The target was a cyanobacterial glutaredoxin: MIELFMLDYCGYCQKVMEYLNIHKIPYKKIDISDKANEEALIRIGGKRQVPFIVDKEHGIEMYESKVIIEYLKTLK

The starting binder was an antibody Fv: VH: QVQLVESGGGLIQPGGSLRLSCAVSGFTVSRVAMTWVRQAPGKGLEWVSVIYVTGSIFYADSVVGRFTISRDNSKNTLYLQMNSLRAEDTAVYYCASTDPDDDYSLALAYWGQGTLVTVSS VL: DIQMTQSPSTLSASVGDRVTITCRASQSIEDELAWYQQKPGKAPKLLIYDASSLESGVPSRFSGSGSGTEFTLTISSLQPDDFATYYCQQLMDPPSLTFGQGTKVDIK

H: and L: mark the binder's heavy and light chains, and target residues have no prefix. Numbering is sequential along each chain. Nothing was assayed, and all structures and effects on binding were predicted by a model.

The site was mostly helical. CDR-H2 lay against D8, Y9, G11, Q14, M17 and E18, while CDR-H3 reached from K15 and Y19 across to K66, I69, E70 and K73. The light chain met Y9 through Y12, as well as K66. Each candidate was made from the template, meaning the best design so far, and compared with it.

## Candidate 1

H:V53->Y + H:S56->P was tried, and predicted binding dropped. The tyrosine kept valine's contact with E18, reached Q14 and hydrogen-bonded to K15, while proline settled against D8 and Q14. Between them, however, H:T54 lost its packing on Q14 and M17, which may have outweighed the additions.

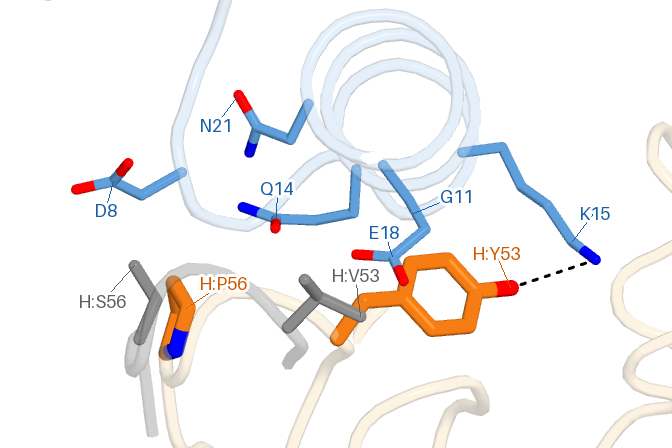
H:V53->Y + H:S56->P is shown with old side chains in gray, new ones in orange, and target residues including D8, Q14, K15 and E18 in blue. Dashes in these pictures mark polar contacts in a single prediction; the text counts only contacts that most of the models share.

## Candidate 2

Next came H:V32->I + H:T54->I, and computed affinity worsened. H:I54 still lay against Q14 and M17 but lacked the hydroxyl that had bonded to Q14, although H:S56 picked up such a bond. H:I32 made no lasting contact, and neighboring H:R31 lost its salt bridge to E18.

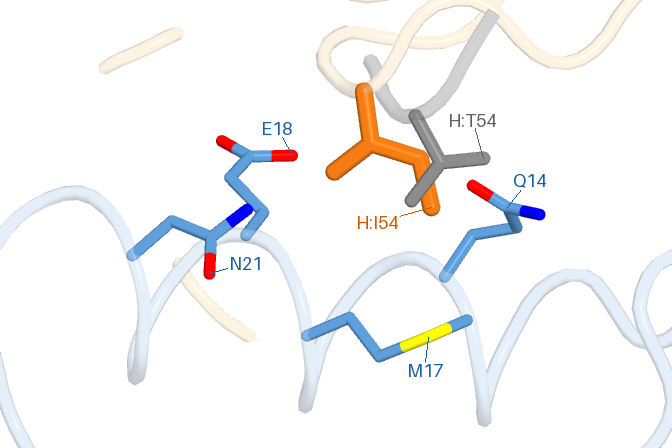
H:T54->I is shown beside Q14, M17, E18 and N21.

## Candidate 3

When H:Y104->F + L:D50->W was introduced into the template, predicted binding improved. Phenylalanine stayed against K66, I69 and E70 but gave up tyrosine's hydrogen bonds to E70 and K73. Tryptophan packed against K66, whose long aliphatic stem can suit a nonpolar partner, and L:D31 took over the salt bridge from L:D50. The L:L91 backbone bond to Y12 was lost. Both edits were carried forward.

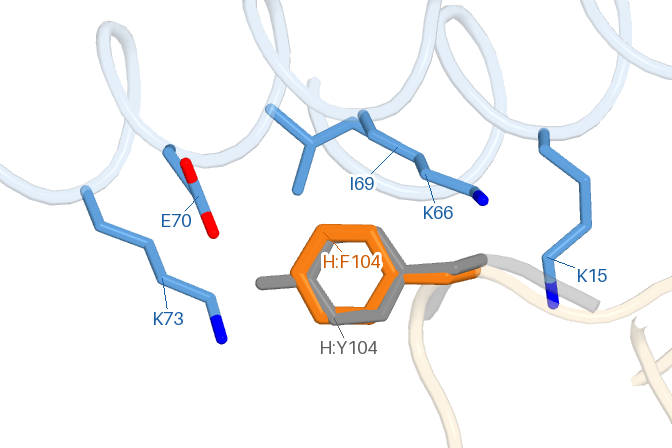
H:Y104->F is shown among K66, I69, E70 and K73.

## Candidate 4

As a result of H:D103->L + H:F104->Y, some modelled affinity was lost. Tyrosine recovered its bonds to E70 and K73. Leucine kept the Y19 contact and added I69, but could not replace aspartate's salt bridge to K73. L:D31 and L:W50 also let go of K66, so poorer engagement of both lysines was a plausible cause.

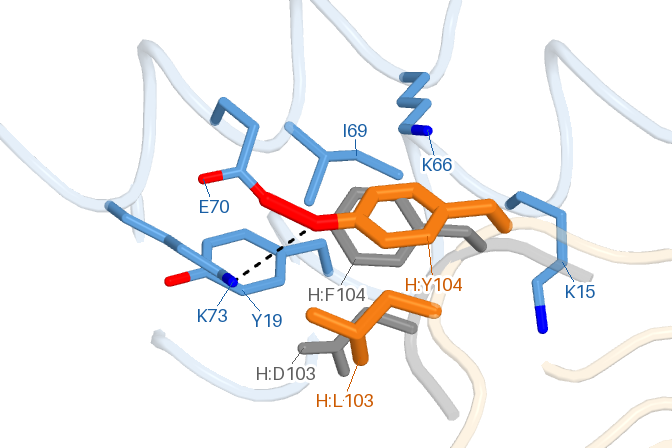
H:D103->L + H:F104->Y is shown with Y19, K66, I69, E70 and K73.

## Candidate 5

With H:Y52->T + H:S105->Q, the predicted complex was much weaker. The tyrosine ring had rested on G11 and Q14, whereas the serine had only grazed K15. The variant could not be placed reliably, so blaming the missing ring remained an inference.

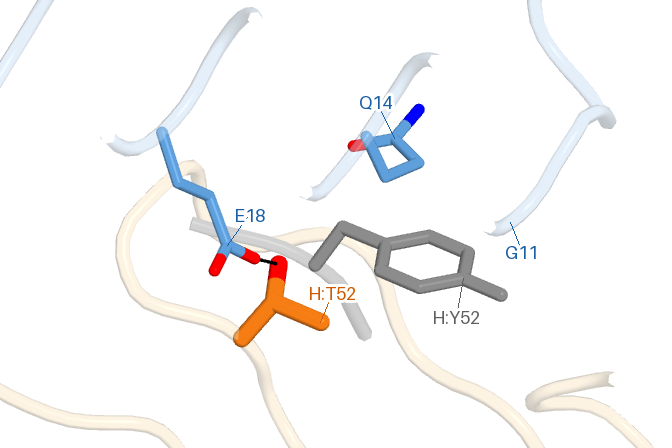
H:Y52->T is shown with G11, Q14 and E18.

## Candidate 6

Between the template and the H:F104->Y + L:E32->A variant, the better predicted binder was the variant. Tyrosine again bonded to E70 and K73. Alanine gave up glutamate's hydrogen bond to Y12 but still touched that residue, and its small size perhaps made room for others: L:W50 now packed against Y12, and the L:L91 backbone bond returned. Both edits were kept. The same tyrosine had appeared in candidate 4, a reminder that an edit cannot be judged apart from its partner.

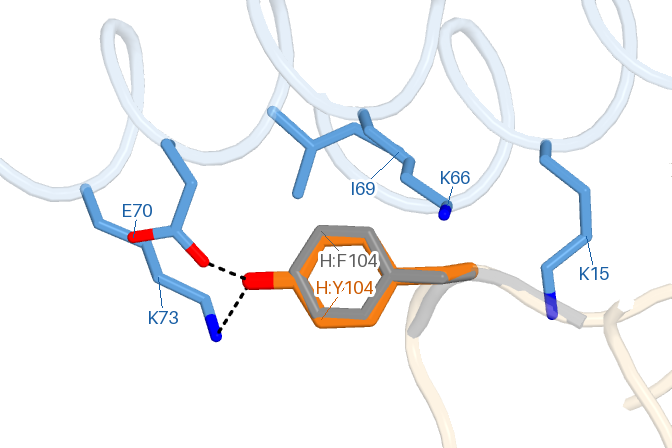
H:F104->Y is shown among K66, I69, E70 and K73.

## Candidate 7

H:R31->H + H:Y52->I was tried, and binding fell sharply in the model. Arginine had lain against I22, and tyrosine against G11 and Q14. A branched isoleucine may be a poor substitute for a flat ring, but no trustworthy pose emerged to show what had changed.

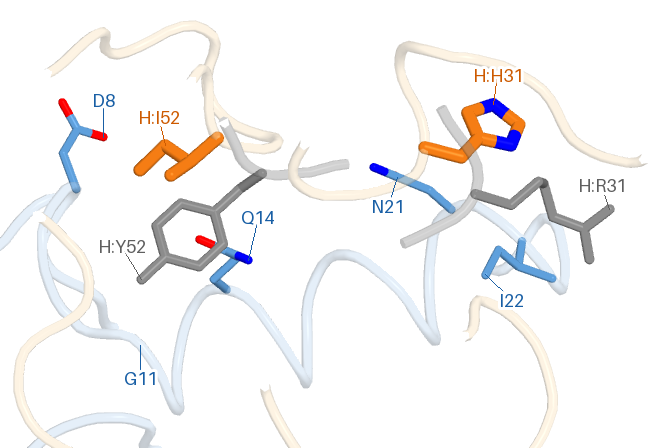
H:R31->H + H:Y52->I is shown with G11, Q14, N21 and I22.

## Candidate 8

The next pair was H:D103->S + L:D31->E, and predicted affinity worsened greatly. Serine lost the K73 salt bridge and only brushed Y19, where aspartate had packed. Neither residue at L:31 held a steady contact in this comparison, which pointed tentatively to the missing charge at H:103.

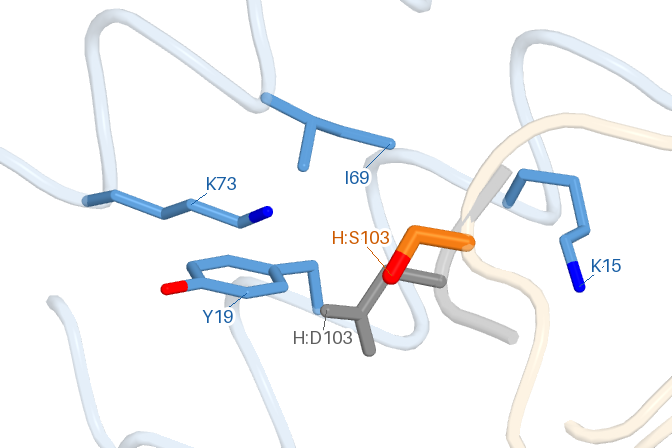
H:D103->S is shown beside K15, Y19, I69 and K73.

## Candidate 9

When H:F58->W + L:P94->K entered the template, computed binding weakened. Tryptophan covered D8 and Y9 as phenylalanine had, finding no new partner for its extra bulk. Lysine kept proline's contact with Y9 but not with C10, and the bond from H:S56 to Q14 disappeared.

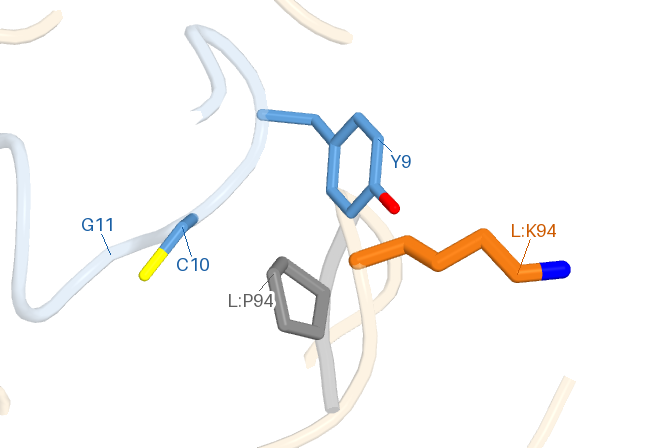
L:P94->K is shown beside Y9, C10 and G11.

## Candidate 10

H:Y52->E + H:Y104->Q resulted in a large loss of predicted affinity. Flexible polar side chains replaced two rings, one on G11 and Q14 and the other on K66, I69 and E70. Lost packing was a likely cause, though the variant's placement was too uncertain to read.

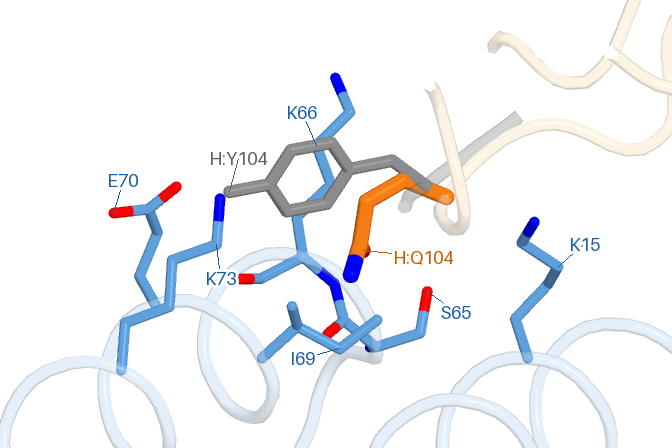
H:Y104->Q is shown with K66, I69, E70 and K73, the variant laid onto the earlier design's pose.

## Candidate 11

When L:E30->Y + L:D31->R was introduced, the modelled complex was far weaker. Tyrosine removed a negative charge near E64, which should have eased repulsion, yet neither new residue found a stable partner. Contacts from H:T54 to Q14, H:L106 to K15 and L:L91 to Y12 were lost. Arginine may also have been unwelcome near the positive K66.

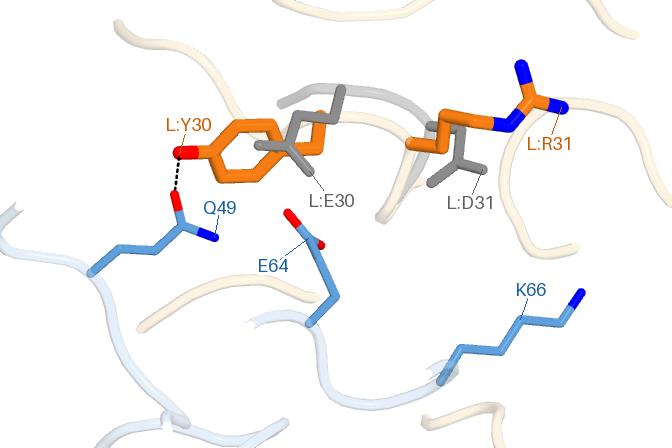
L:E30->Y + L:D31->R is shown with Q49, E64 and K66.

## Candidate 12

Of the template and the L:W50->L + L:L91->V variant, the variant was expected to bind better. Leucine lay against K66, whereas tryptophan had been on Y12, and L:V91 lost the backbone bond to Y12. Packing from H:L106 to Y12 and L:P94 to C10 also went.

In exchange, L:D31 hydrogen-bonded to Y12, and backbone hydrogen bonds linked H:S105 with K15 and L:M92 with G11. The smaller side chains may have let the surrounding loops settle. Both edits joined the template.

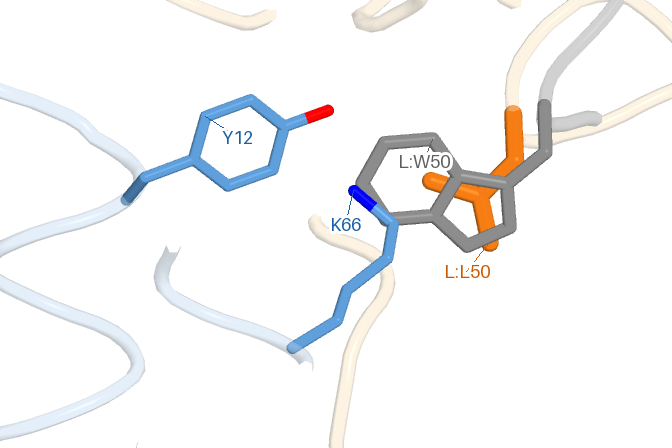
L:W50->L is shown with Y12 and K66.

## Candidate 13

H:Y52->R + H:S105->N was tried, and predicted binding dropped steeply. Arginine still touched Q14, but asparagine lost serine's backbone bond with K15. H:R31 left I22 and H:S56 stopped bonding to Q14. New packing on Y12 by H:L106 and L:M92 apparently did not compensate.

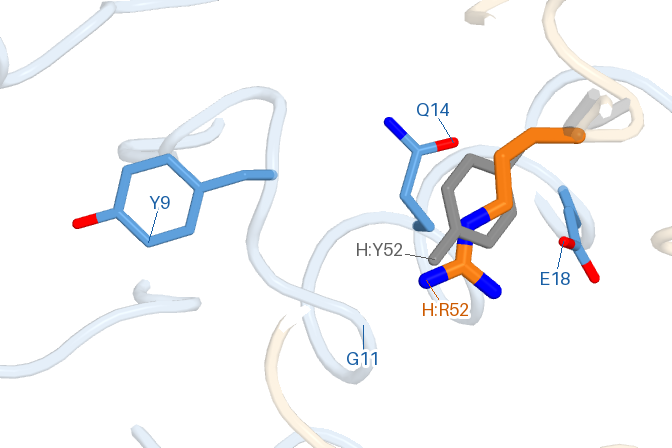
H:Y52->R is shown with Y9, G11, Q14 and E18.

## Candidate 14

H:F58->L + L:M92->Q followed, and modelled affinity worsened. Glutamine preserved the backbone-to-backbone bond with G11 and added packing on Y12. Leucine reached Y9 but no longer D8, suggesting that this target loop preferred the broader phenylalanine ring.

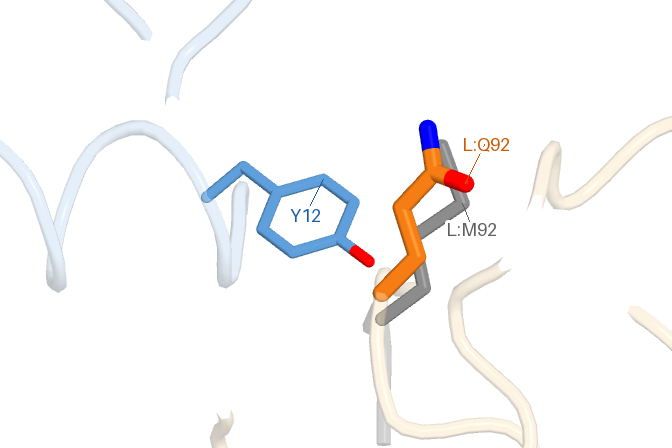
L:M92->Q is shown beside Y12.

## Candidate 15

When L:D31->S + L:D93->Y was put into the template, predicted binding weakened. L:D31 had both bonded to Y12 and paired with K66, and the short, neutral serine did neither. L:L50 also slipped off K66. Position L:93 was marginal before and after, making the serine the likelier cause.

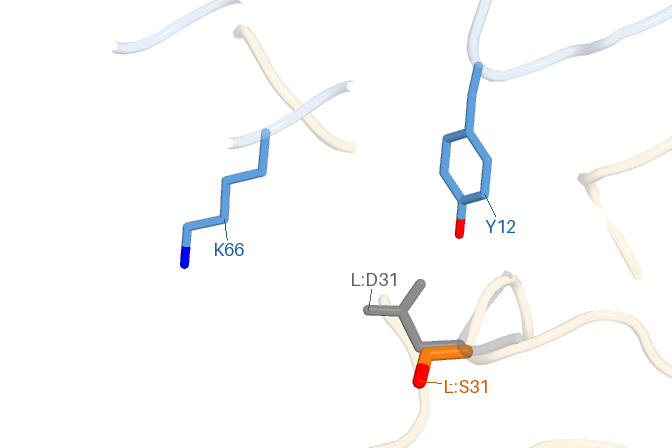
L:D31->S is shown with Y12 and K66.

## Candidate 16

As a result of H:Y52->H + L:E30->Q, computed affinity fell substantially. Glutamine relieved the like-charge pairing with E64, packed against it and bonded to the S65 backbone, all of which looked favorable. Histidine, however, sat on Y9 instead of Q14, and H:R31 lost I22, so the heavy chain may have been seated less well.

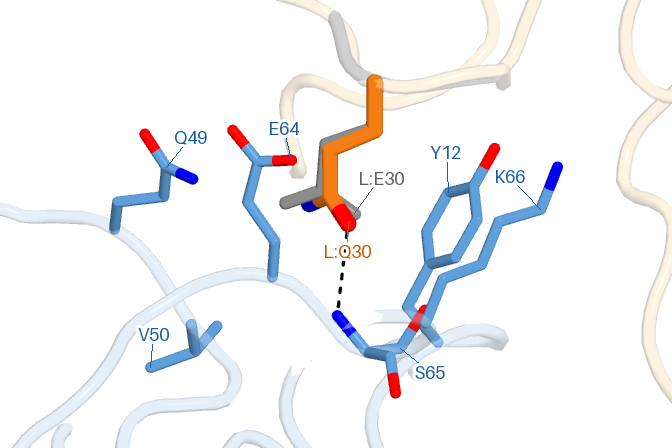
L:E30->Q is shown with E64, S65 and K66, the old binder laid onto the new pose.

## Candidate 17

With H:D102->T + L:P94->Y, the predicted complex was much weaker. Threonine lost the backbone bond with K15, and H:S105 and H:L106 released that lysine too. Tyrosine gave up proline's place on Y9 and merely grazed R48. Losses this widespread suggested a shift of the whole binder.

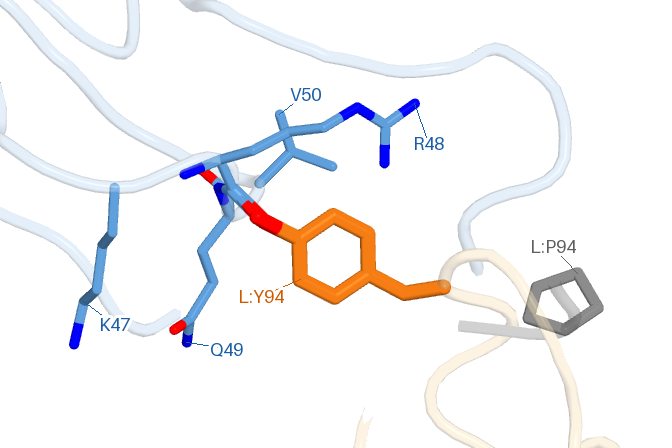
L:P94->Y is shown with K47, R48, Q49 and V50, the old binder laid onto the new pose.

## The resulting design

The best design overall was candidate 12: VH: QVQLVESGGGLIQPGGSLRLSCAVSGFTVSRVAMTWVRQAPGKGLEWVSVIYVTGSIFYADSVVGRFTISRDNSKNTLYLQMNSLRAEDTAVYYCASTDPDDDYSLALAYWGQGTLVTVSS VL: DIQMTQSPSTLSASVGDRVTITCRASQSIEDALAWYQQKPGKAPKLLIYLASSLESGVPSRFSGSGSGTEFTLTISSLQPDDFATYYCQQVMDPPSLTFGQGTKVDIK

It was predicted to bind far better than the start, with a confidently modelled interface. Its net edits were L:E32->A + L:D50->L + L:L91->V, since H:104 had returned to tyrosine.

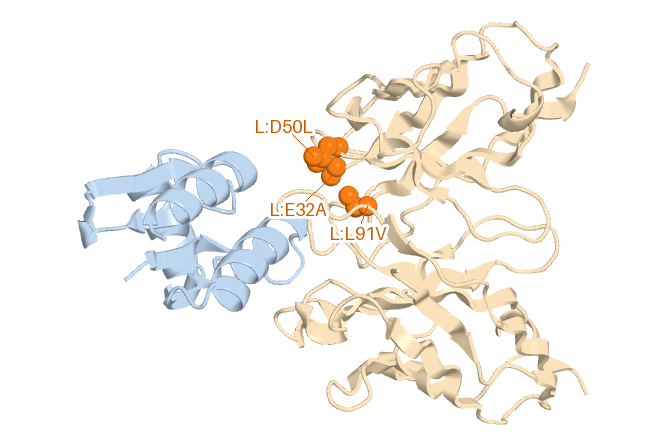
The whole final complex is shown with the target in pale blue, the binder in pale orange, and side chains that differ from the start as orange spheres.

## What the target wanted

On the heavy chain, the predictions favored keeping the original chemistry: H:Y52 and the H:T54 hydroxyl at Q14, H:F58 across D8 and Y9, and an acidic H:103 facing K73. They also favored an aromatic H:104 against K66 and I69, with H:D102 and H:S105 holding K15 through backbone bonds. On the light chain, they favored a small L:32 beside Y12, modest nonpolar residues at L:50 and L:91, an aspartate at L:31 serving both Y12 and K66, and L:P94 on Y9.

The clearest thing to avoid was replacing H:Y52, since every candidate that did so was predicted to bind far worse. Removing the H:D103 charge, changing L:D31, resizing H:F58 or enlarging L:94 also accompanied predicted losses. Because every candidate carried two edits, each of these single-position preferences remained an inference.